# An antibody Fv against a DUF3788 protein from Enterococcus devriesei

A glycine, paired with a second in a short loop and flanked by lysines, is the most distinctive residue of this site on the DUF3788 domain-containing protein from Enterococcus devriesei. Lacking side chains, the pair leaves bare backbone amid positive charge. Every structure and binding outcome here is computed, and none is measured.

Target sequence: MEWDQRFNEDQQPLDQEVSTFIANPLWEKLINSLQTTYQVEPKLAYSSCSMGNGYWKGWNLKFKKGGKSLCTVYPKAGYFTVLISLNSQELADAEVLLQFCDDYTKRLYQTVAASKLGKALSFEVTNEKILQDVLAFADLRAGMAKKKN

Starting antibody: VH: QVQLQQSGPGLVKPSQTLSLTCGISGDFIVGLDIFWNWLRQSPSRGLEWLGRTEVYDDVDNDYAVSMKSRITINPDTSRNQFSLQLNSVTPEDTAVYYCARRDGNGKDDDDDDKFVWGRGTLVTVSS VL: QSVLTQPPSASGTPGQRVTISCSGSSSIIDKDFLNWYQQVPGKPPKLLIYYADQRPSGVSDRFSGSKSGTSASLAISGLQSEDEADYYCEAEDDSLDTWVFGGGTKLTVL

Backbone model:
């Protein structure tokens, strides 16, 4: 059963129900890392978007720090994707970061065209290396939050 | 050079809906990390943030917890404006209402447009 | 009661240095987004300081900000009569998903 069919707009899932549906230990690692690093909890939002054959439709999980999006997670059956949007002022730092990233992440970045508004990266998180890249890009989004050092 | 033009009625009866509009000139409403806010100020409550909208790939709204049950903020990209609706008003909702633009990008953007407020609209809730 | 506490008033004479405090929990004060605003009567607030100590372009270097632990401060050096205004601190409170403003400080220039 697809995520948007299991939890319609009137049926906001509980935290445990999200974890059970995804059924993937990388999900718990993502959550724990974001909570530990930024002290943020996900906020659920519903999208009725029909683009990409409904790929974006359903409840998604938004992580924000200082009002800015760190990432948005889209649950799928047995896996999840993470959307990270970079504004145009972040692209130079992202390209420096990219040199330390997995080949999957380098190819993802290259295939997404930049616009005046920046880049939107949709990661399929299938292993630890991709998860670490997601966390690194989320850290870039946090920006001034890290500059206390 | 970003300017915000507020409009809407200055008098609203109790239990009705308060509606205000904020027009944007010198910028486009669509932008990552650009936040379009509504706030209010009264002698008894001081400054209060009510909520915001961010329009990029989708519309992303955040509302103050105290307001979530009564508030709606709607962007209108075709008119380059955003609106406030506050339902079921009482005299405690009497305030000067402000719209405001906050640029959440880094400090490399040092222009005047980083944080811009509208002039304010006094809204009185009275029978 | 505001989550951010400011003295209700402050005063100084022209040429003096005045500081205005903003107190809160360390979790709110140590957040990255502590701002200061000036409000002249009849006008909307104007941003003076962001990220605790950064000045936007166009703001006089007579204004400076700092923070430590449970407190933040706005300092105004070389006090001038046009500095007479209300001053507010602001931080984002993630637990309430809101901007949190201090109660404001009315500065009088004697």
């Amino acid at each position: 059963m697809e995520w948007d069919q299991r939890f319609n707009e009137d049926q906001q899932p509980l935290d445990q129900e999200v974890s059970t549906f995804i059924a993937n230990p990388l999900w718990e690692k993502l959550i724990n890392s974001l909570q530990t690093t930024y002290q943020v909890e996900p906020k659920l939002a519903y999208s009725s978007c029909s683009m990409g054959n409904g790929y974006w439709k359903g409840w998604n999980l938004k992580f924000k720090k200082g009002g800015k999006s760190l990432c948005t997670v889209y649950p799928k059956a047995g896996y999840f994707t993470v959307l990270i949007s970079l504004n145009s002022q972040e692209l130079a730092d992202a390209e420096v970061l990219l040199q330390f990233c997995d080949d999957y992440t380098k190819r993802l970045y290259q295939t997404v065209a930049a616009s005046k508004l920046g880049k939107a990266l949709s990661f399929e998180v299938t292993n630890e290396k991709i998860l670490q890249d997601v966390l690194a890009f989320a850290d870039l989004r946090a920006g001034m939050a890290k500059k206390k050092n | 050079q970003v300017q915000l033009q507020q409009s809407g009625p200055g008098l609203v009866k109790p239990s009705q809906t308060l509606s205000l509009t904020c027009g944007i000139s010198g910028d486009f409403i669509v932008g990552l990390d650009i936040f379009w806010n509504w706030l209010r100020q009264s002698p008894s409550r001081g400054l209060e943030w009510l909520g915001r909208t961010e329009v990029y790939d989708d519309v992303d709204n955040d509302y103050a917890v105290s307001m979530k049950s009564r508030i709606t903020i709607n962007p209108d990209t075709s008119r380059n404006q955003f609106s406030l609706q506050l339902n079921s008003v009482t005299p405690e909702d009497t305030a000067v209402y402000y719209c405001a633009r906050r640029d959440g990008n880094g400090k490399d953007d040092d222009d005047d447009d980083k944080f811009v407020w509208g002039r304010g609209t006094l809204v009185t809730v009275s029978s | 009661q505001s989550v951010l506490t400011q003295p209700p008033s402050a005063s100084g004479t022209p040429g003096q240095r005045v500081t205005i405090s903003c107190s809160g929990s360390s979790s709110i004060i140590d957040k990255d987004f502590l701002n200061w605003y000036q409000q002249v009567p009849g006008k909307p607030p104007k941003l003076l300081i962001y990220y605790a100590d950064q000045r936007p372009s166009g703001v006089s270097d007579r204004f400076s900000g700092s923070k430590s632990g449970t407190s933040a401060s706005l300092a105004i050096s070389g006090l001038q009569s046009e500095d007479e205004a209300d001053y507010y601190c602001e931080a984002e409170d993630d637990s309430l998903d809101t901007w949190v403003f201090g109660g404001g400080t009315k500065l009088t220039v004697l």

Numbering is sequential along each chain. Antibody residues are marked heavy or light, and all others belong to the target.

At the outset, light F33 and E92 meet the glycine loop, G66 and G67, while heavy F35 lies against G67 and K68. Heavy L32 and Y56 cover the strand around S85, and heavy D33 reaches N87 and R141. Other aspartates pair with K43, K64 and K65. This design is our first lead.

## 1. Light 33

If F to Y at light position 33 is introduced, the prediction is no change in binding. Either ring rests on G66, and the hydroxyl finds no partner. Light Y51 loses touch with M144 and heavy R52 meets G67, but the current lead stays.

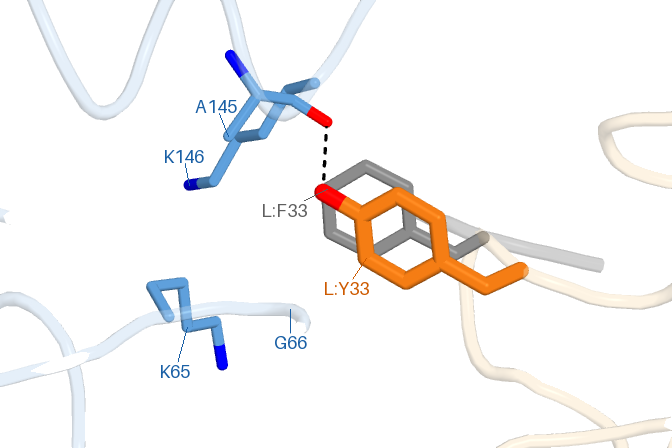
Light F to Y at 33 near K65, G66 and A145, with the old side chain gray, the new one orange and target residues blue. In every panel, a dashed line is a polar contact in that particular model; the text counts only contacts that most of the models share.

## 2. Heavy 35, 104 and 109

Given F to I at heavy position 35, G to A at 104 and D to L at 109, the variant is expected to equal the current lead. Isoleucine gives up most of the ring's contact with G67 and K68, while heavy A104 settles against those same residues, perhaps compensating. Heavy 109 makes no lasting contact in either form. We keep none of these mutations.

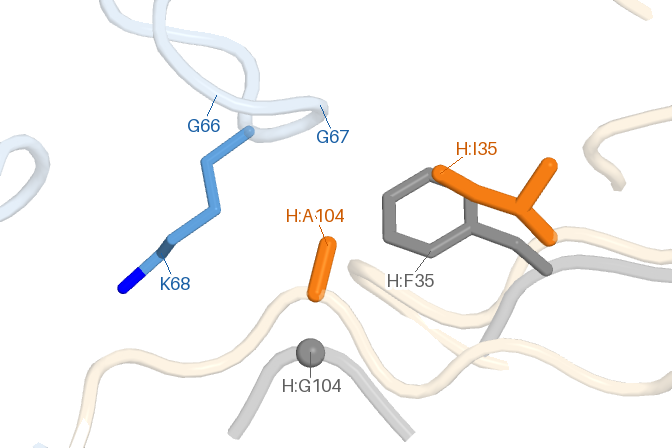
Heavy G to A at 104 and F to I at 35, beside G66, G67 and K68.

## 3. Light 51

For Y to F at light position 51, we'd expect binding on par with the current lead's. Without its hydroxyl the ring leaves M144, while heavy K107 gains a salt bridge to D93. The M144 contact looks dispensable, or easily offset. The tyrosine stays.

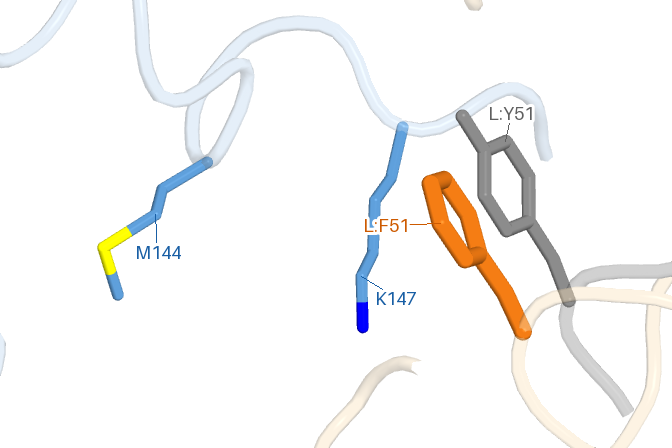
Light Y to F at 51, with M144 and K147.

## 4. Heavy 32 and 33, light 97

If L to Y at heavy position 32, D to E at heavy 33 and D to E at light 97 are introduced, the predicted verdict is severe impairment. The model cannot place this variant reliably, so we have only the old contacts. Heavy L32 fits against S85, L86 and N87; heavy D33 hydrogen-bonds to N87 and pairs with R141; light D97 pairs with K43. Larger side chains may spoil these fits even with charge preserved, but no single mutation can be blamed. All are dropped.

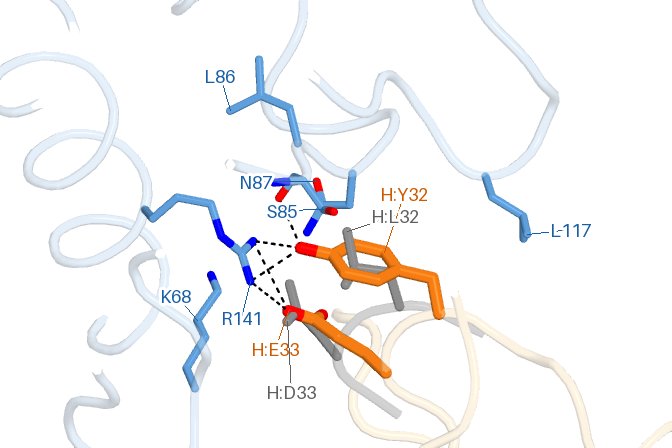
Heavy L to Y at 32 and D to E at 33, with K68, S85, L86, N87 and R141.

## 5. Heavy 58 and 105, light 30

Given D to N at heavy position 58, N to Q at heavy 105 and D to Q at light 30, the variant is expected to fall far short of the current lead. Again no trustworthy pose emerges. In the lead, heavy D58 grazes S47, heavy N105 hydrogen-bonds to N87, and light D30 makes a backbone hydrogen bond with K148. Removing two acids opposite a lysine-rich surface could hurt, as could lengthening the amide. The lead stands.

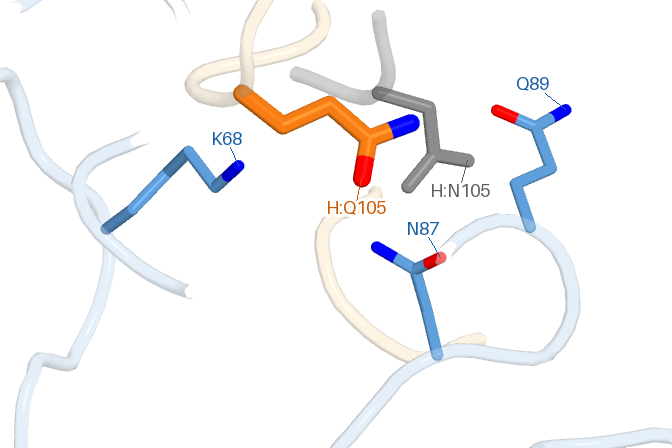
Heavy N to Q at 105, laid onto the earlier pose beside K68, N87 and Q89.

## 6. Light 92

For E to Y at light position 92, we'd expect much stronger binding than the current lead's. Glutamate touches G66 and hydrogen-bonds to the G67 backbone. Tyrosine keeps that bond and covers both glycines, probably because exposed backbone lets a flat ring come close. The pose shifts: light F33 and D94 now press against K65, and light D94 also bonds to the G66 backbone. This single mutation gives us a new lead.

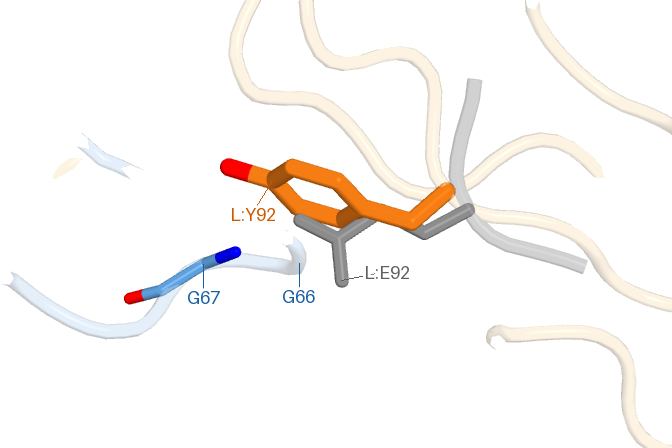
Light E to Y at 92, against G66 and G67.

## 7. Heavy 35 and 52, light 92

If F to I at heavy position 35, R to F at heavy 52 and Y to F at light 92 are introduced, binding is predicted to suffer badly. No dependable pose is found. All three original residues contact G67, heavy F35 by packing, heavy R52 and light Y92 through hydrogen bonds to its backbone. Phenylalanine side chains cannot make those bonds, so the loop may lose too much support at once. We keep the current lead.

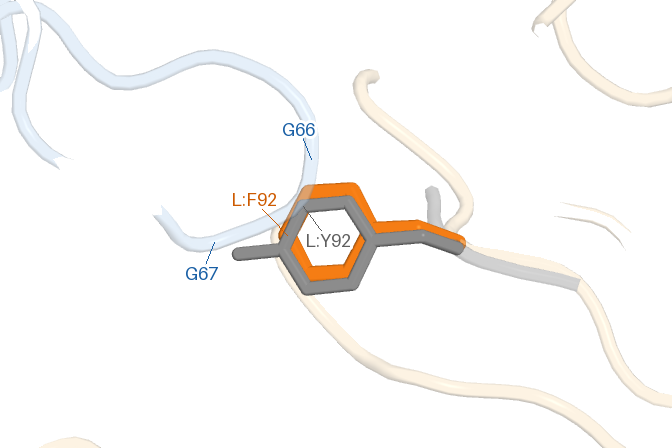
Light Y to F at 92, laid onto the earlier pose at G66 and G67.

## 8. Heavy 28, 106 and 107

Given F to S at heavy position 28, G to D at 106 and K to R at 107, the variant is expected to surpass the current lead. Heavy 28 stays clear of the target, but the two CDR-H3 positions, previously just brushing it, now engage. Heavy D106 takes over the K68 salt bridge from heavy D33, packs against M144 and bonds to its backbone. Heavy R107 lies along Q89 and E90, pairs with E90 and D93, and bonds to the L140 backbone. Matching charges plausibly helps, though the credit cannot be divided. All three mutations carry forward.

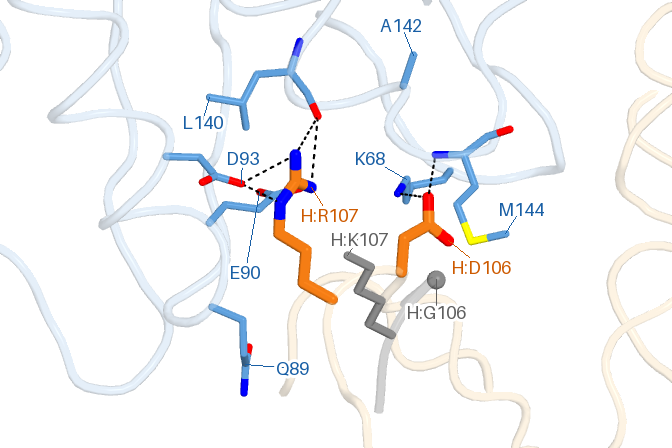
Heavy K to R at 107 and G to D at 106, with K68, Q89, E90, D93 and M144.

## 9. Heavy 35 and 60, light 33

For F to Q at heavy position 35, D to E at heavy 60 and F to Y at light 33, we'd expect weaker binding than the current lead's. Heavy E60 keeps the K64 salt bridge and adds contact with K62, and light Y33 packs as phenylalanine does. Heavy Q35 trades packing on G67 and K68 for a hydrogen bond to the G67 backbone, while heavy R52 loses its own. That exchange is the likeliest cost. The lead is unchanged.

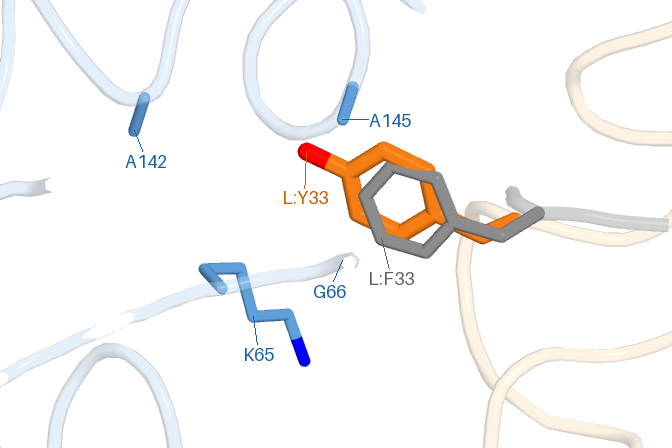
Light F to Y at 33, with K65, G66 and A145.

## 10. Heavy 58, light 33, 92 and 97

If D to R at heavy position 58 is introduced with F to H at light 33, Y to F at light 92 and D to S at light 97, the modelled verdict is a large impairment. The pose is too uncertain to read. Both light-chain rings on the glycine loop change, the acid that pairs with K43 disappears, and an arginine faces an already basic site. Any of these could contribute, and none is retained.

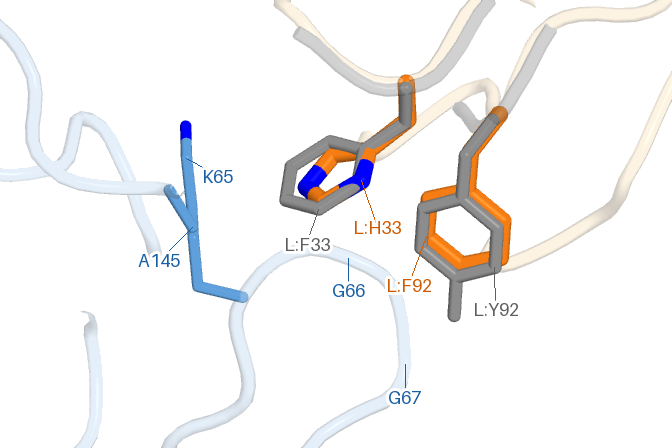
Light F to H at 33 and Y to F at 92, laid onto the earlier pose near K65, G66, G67 and A145.

## 11. Heavy 105

Given N to W at heavy position 105, the variant is expected to bind far less well than the current lead. Asparagine hydrogen-bonds to Q89 and packs against it; tryptophan lies against G66 and A142 instead. Heavy D106 loses its bond to the M144 backbone, and heavy R107 lets go of E90. The bulky ring seems to unseat its CDR-H3 neighbors, so asparagine stays.

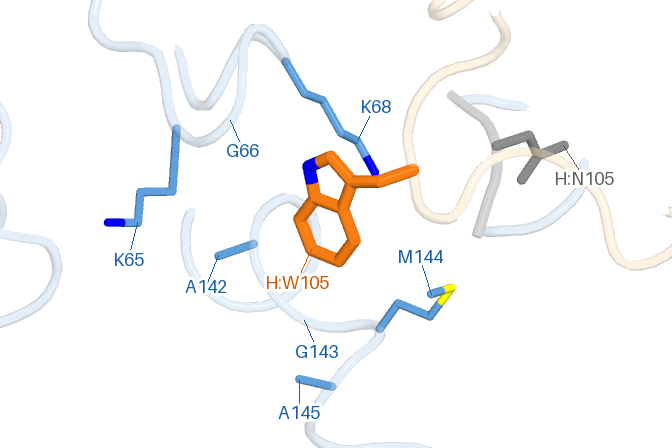
Heavy N to W at 105, with the old binder laid onto the new pose near G66, K68, A142 and M144.

## 12. Heavy 57 and 60, light 33

For D to L at heavy position 57, D to E at heavy 60 and F to Y at light 33, we'd expect binding to match the current lead's. Heavy 57 goes from skimming A120 to packing against L83, and heavy E60 still pairs with K64. Light Y33 holds K65 and G66 but leaves A145, and light Y92 loses its hydrogen bond to G67. The two mutations shared with variant 9 add to the suspicion of heavy Q35 there, although leucine could be masking a cost here. We stay with the lead.

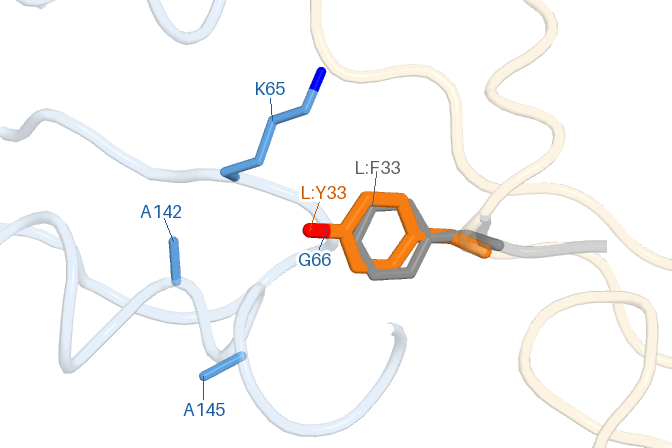
Light F to Y at 33, beside K65, G66, A142 and A145.

## 13. Heavy 35 and 107, light 92

If F to Y at heavy position 35, R to H at heavy 107 and Y to L at light 92 are introduced, binding is predicted to weaken. Heavy Y35 bonds to the G67 backbone but gives up its packing. Heavy H107 still touches Q89 and E90, without the salt bridges. Light L92 reaches only G66. Thinner coverage of the glycine loop is a plausible cause, though nothing isolates it. These mutations are discarded.

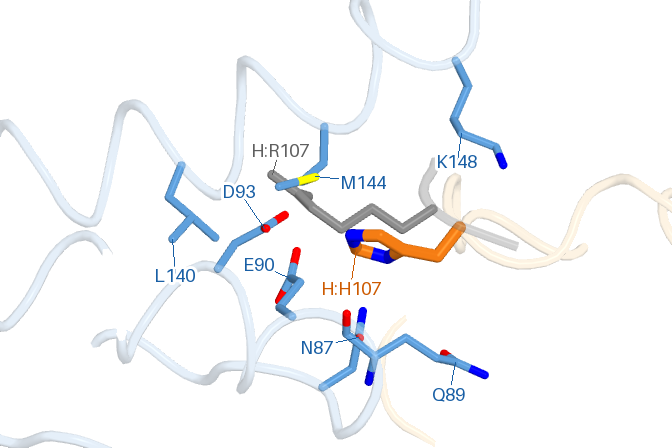
Heavy R to H at 107, with Q89, E90, D93 and L140.

## 14. Heavy 57 and 107, light 31 and 92

Given D to L at heavy position 57, R to Q at heavy 107, K to L at light 31 and Y to W at light 92, the variant is expected to outdo the current lead. Heavy L57 now rests on W56, and heavy V55 and V59 close onto M51, forming a hydrophobic patch. Light L31 makes no steady contact but removes a positive charge near K65. Light W92 covers both glycines without tyrosine's hydrogen bond. Heavy Q107 keeps only the Q89 contact, so arginine's salt bridges appear expendable in this setting. The gain belongs to the set, and all four are kept.

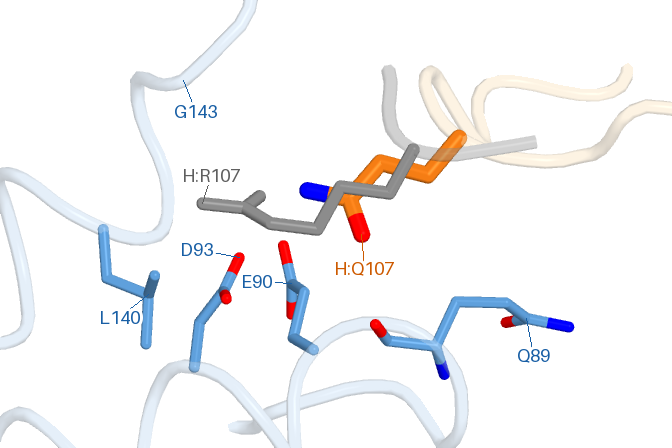
Heavy R to Q at 107, with Q89, E90 and D93.

## What this target wants

Variant 14 is the best design overall, with a confidently modelled interface and far stronger predicted binding than the start.

Final antibody: VH: QVQLQQSGPGLVKPSQTLSLTCGISGDSIVGLDIFWNWLRQSPSRGLEWLGRTEVYLDVDNDYAVSMKSRITINPDTSRNQFSLQLNSVTPEDTAVYYCARRDGNDQDDDDDDKFVWGRGTLVTVSS VL: QSVLTQPPSASGTPGQRVTISCSGSSSIIDLDFLNWYQQVPGKPPKLLIYYADQRPSGVSDRFSGSKSGTSASLAISGLQSEDEADYYCEAWDDSLDTWVFGGGTKLTVL

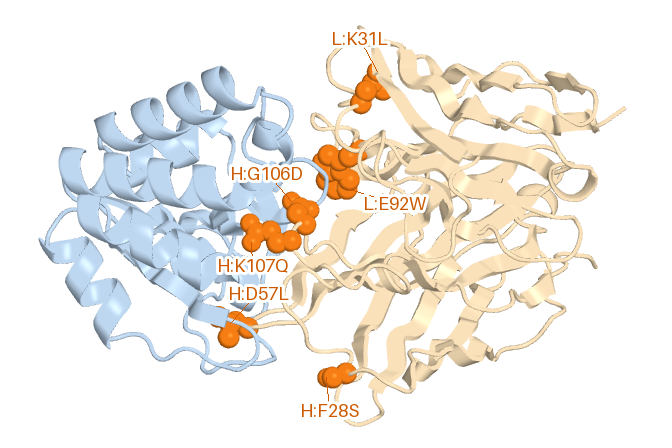
The final complex, with the target pale blue, the antibody pale orange and side chains that differ from the start as orange spheres.

The predictions favor a large aromatic at light 92, tyrosine or tryptophan, across G66 and G67; tyrosine there is the only improvement traced to one mutation. Phenylalanine at this position appears only in poorly scoring combinations and is never tested alone. Around the same loop, the favored designs keep a ring at light 33, phenylalanine at heavy 35 and arginine at heavy 52.

They also meet the basic residues with acids: heavy D60 and D62 for K64, heavy D106 for K68, light D30 and D94 for K65, and heavy D33 for R141. Hydrophobic side chains at heavy 32 and 56 cover the S85 strand, and those at heavy 55, 57 and 59 suit M51 and W56. Beside Q89, the models favor a small amide at heavy 105 and accept arginine or glutamine at heavy 107.

The clearest thing to avoid is tryptophan at heavy 105. With less certainty, since the evidence comes from combinations, the predictions also discourage enlarging heavy 32 and 33, stripping acids from the interface, and trading the packing at heavy 35 for a hydrogen bond.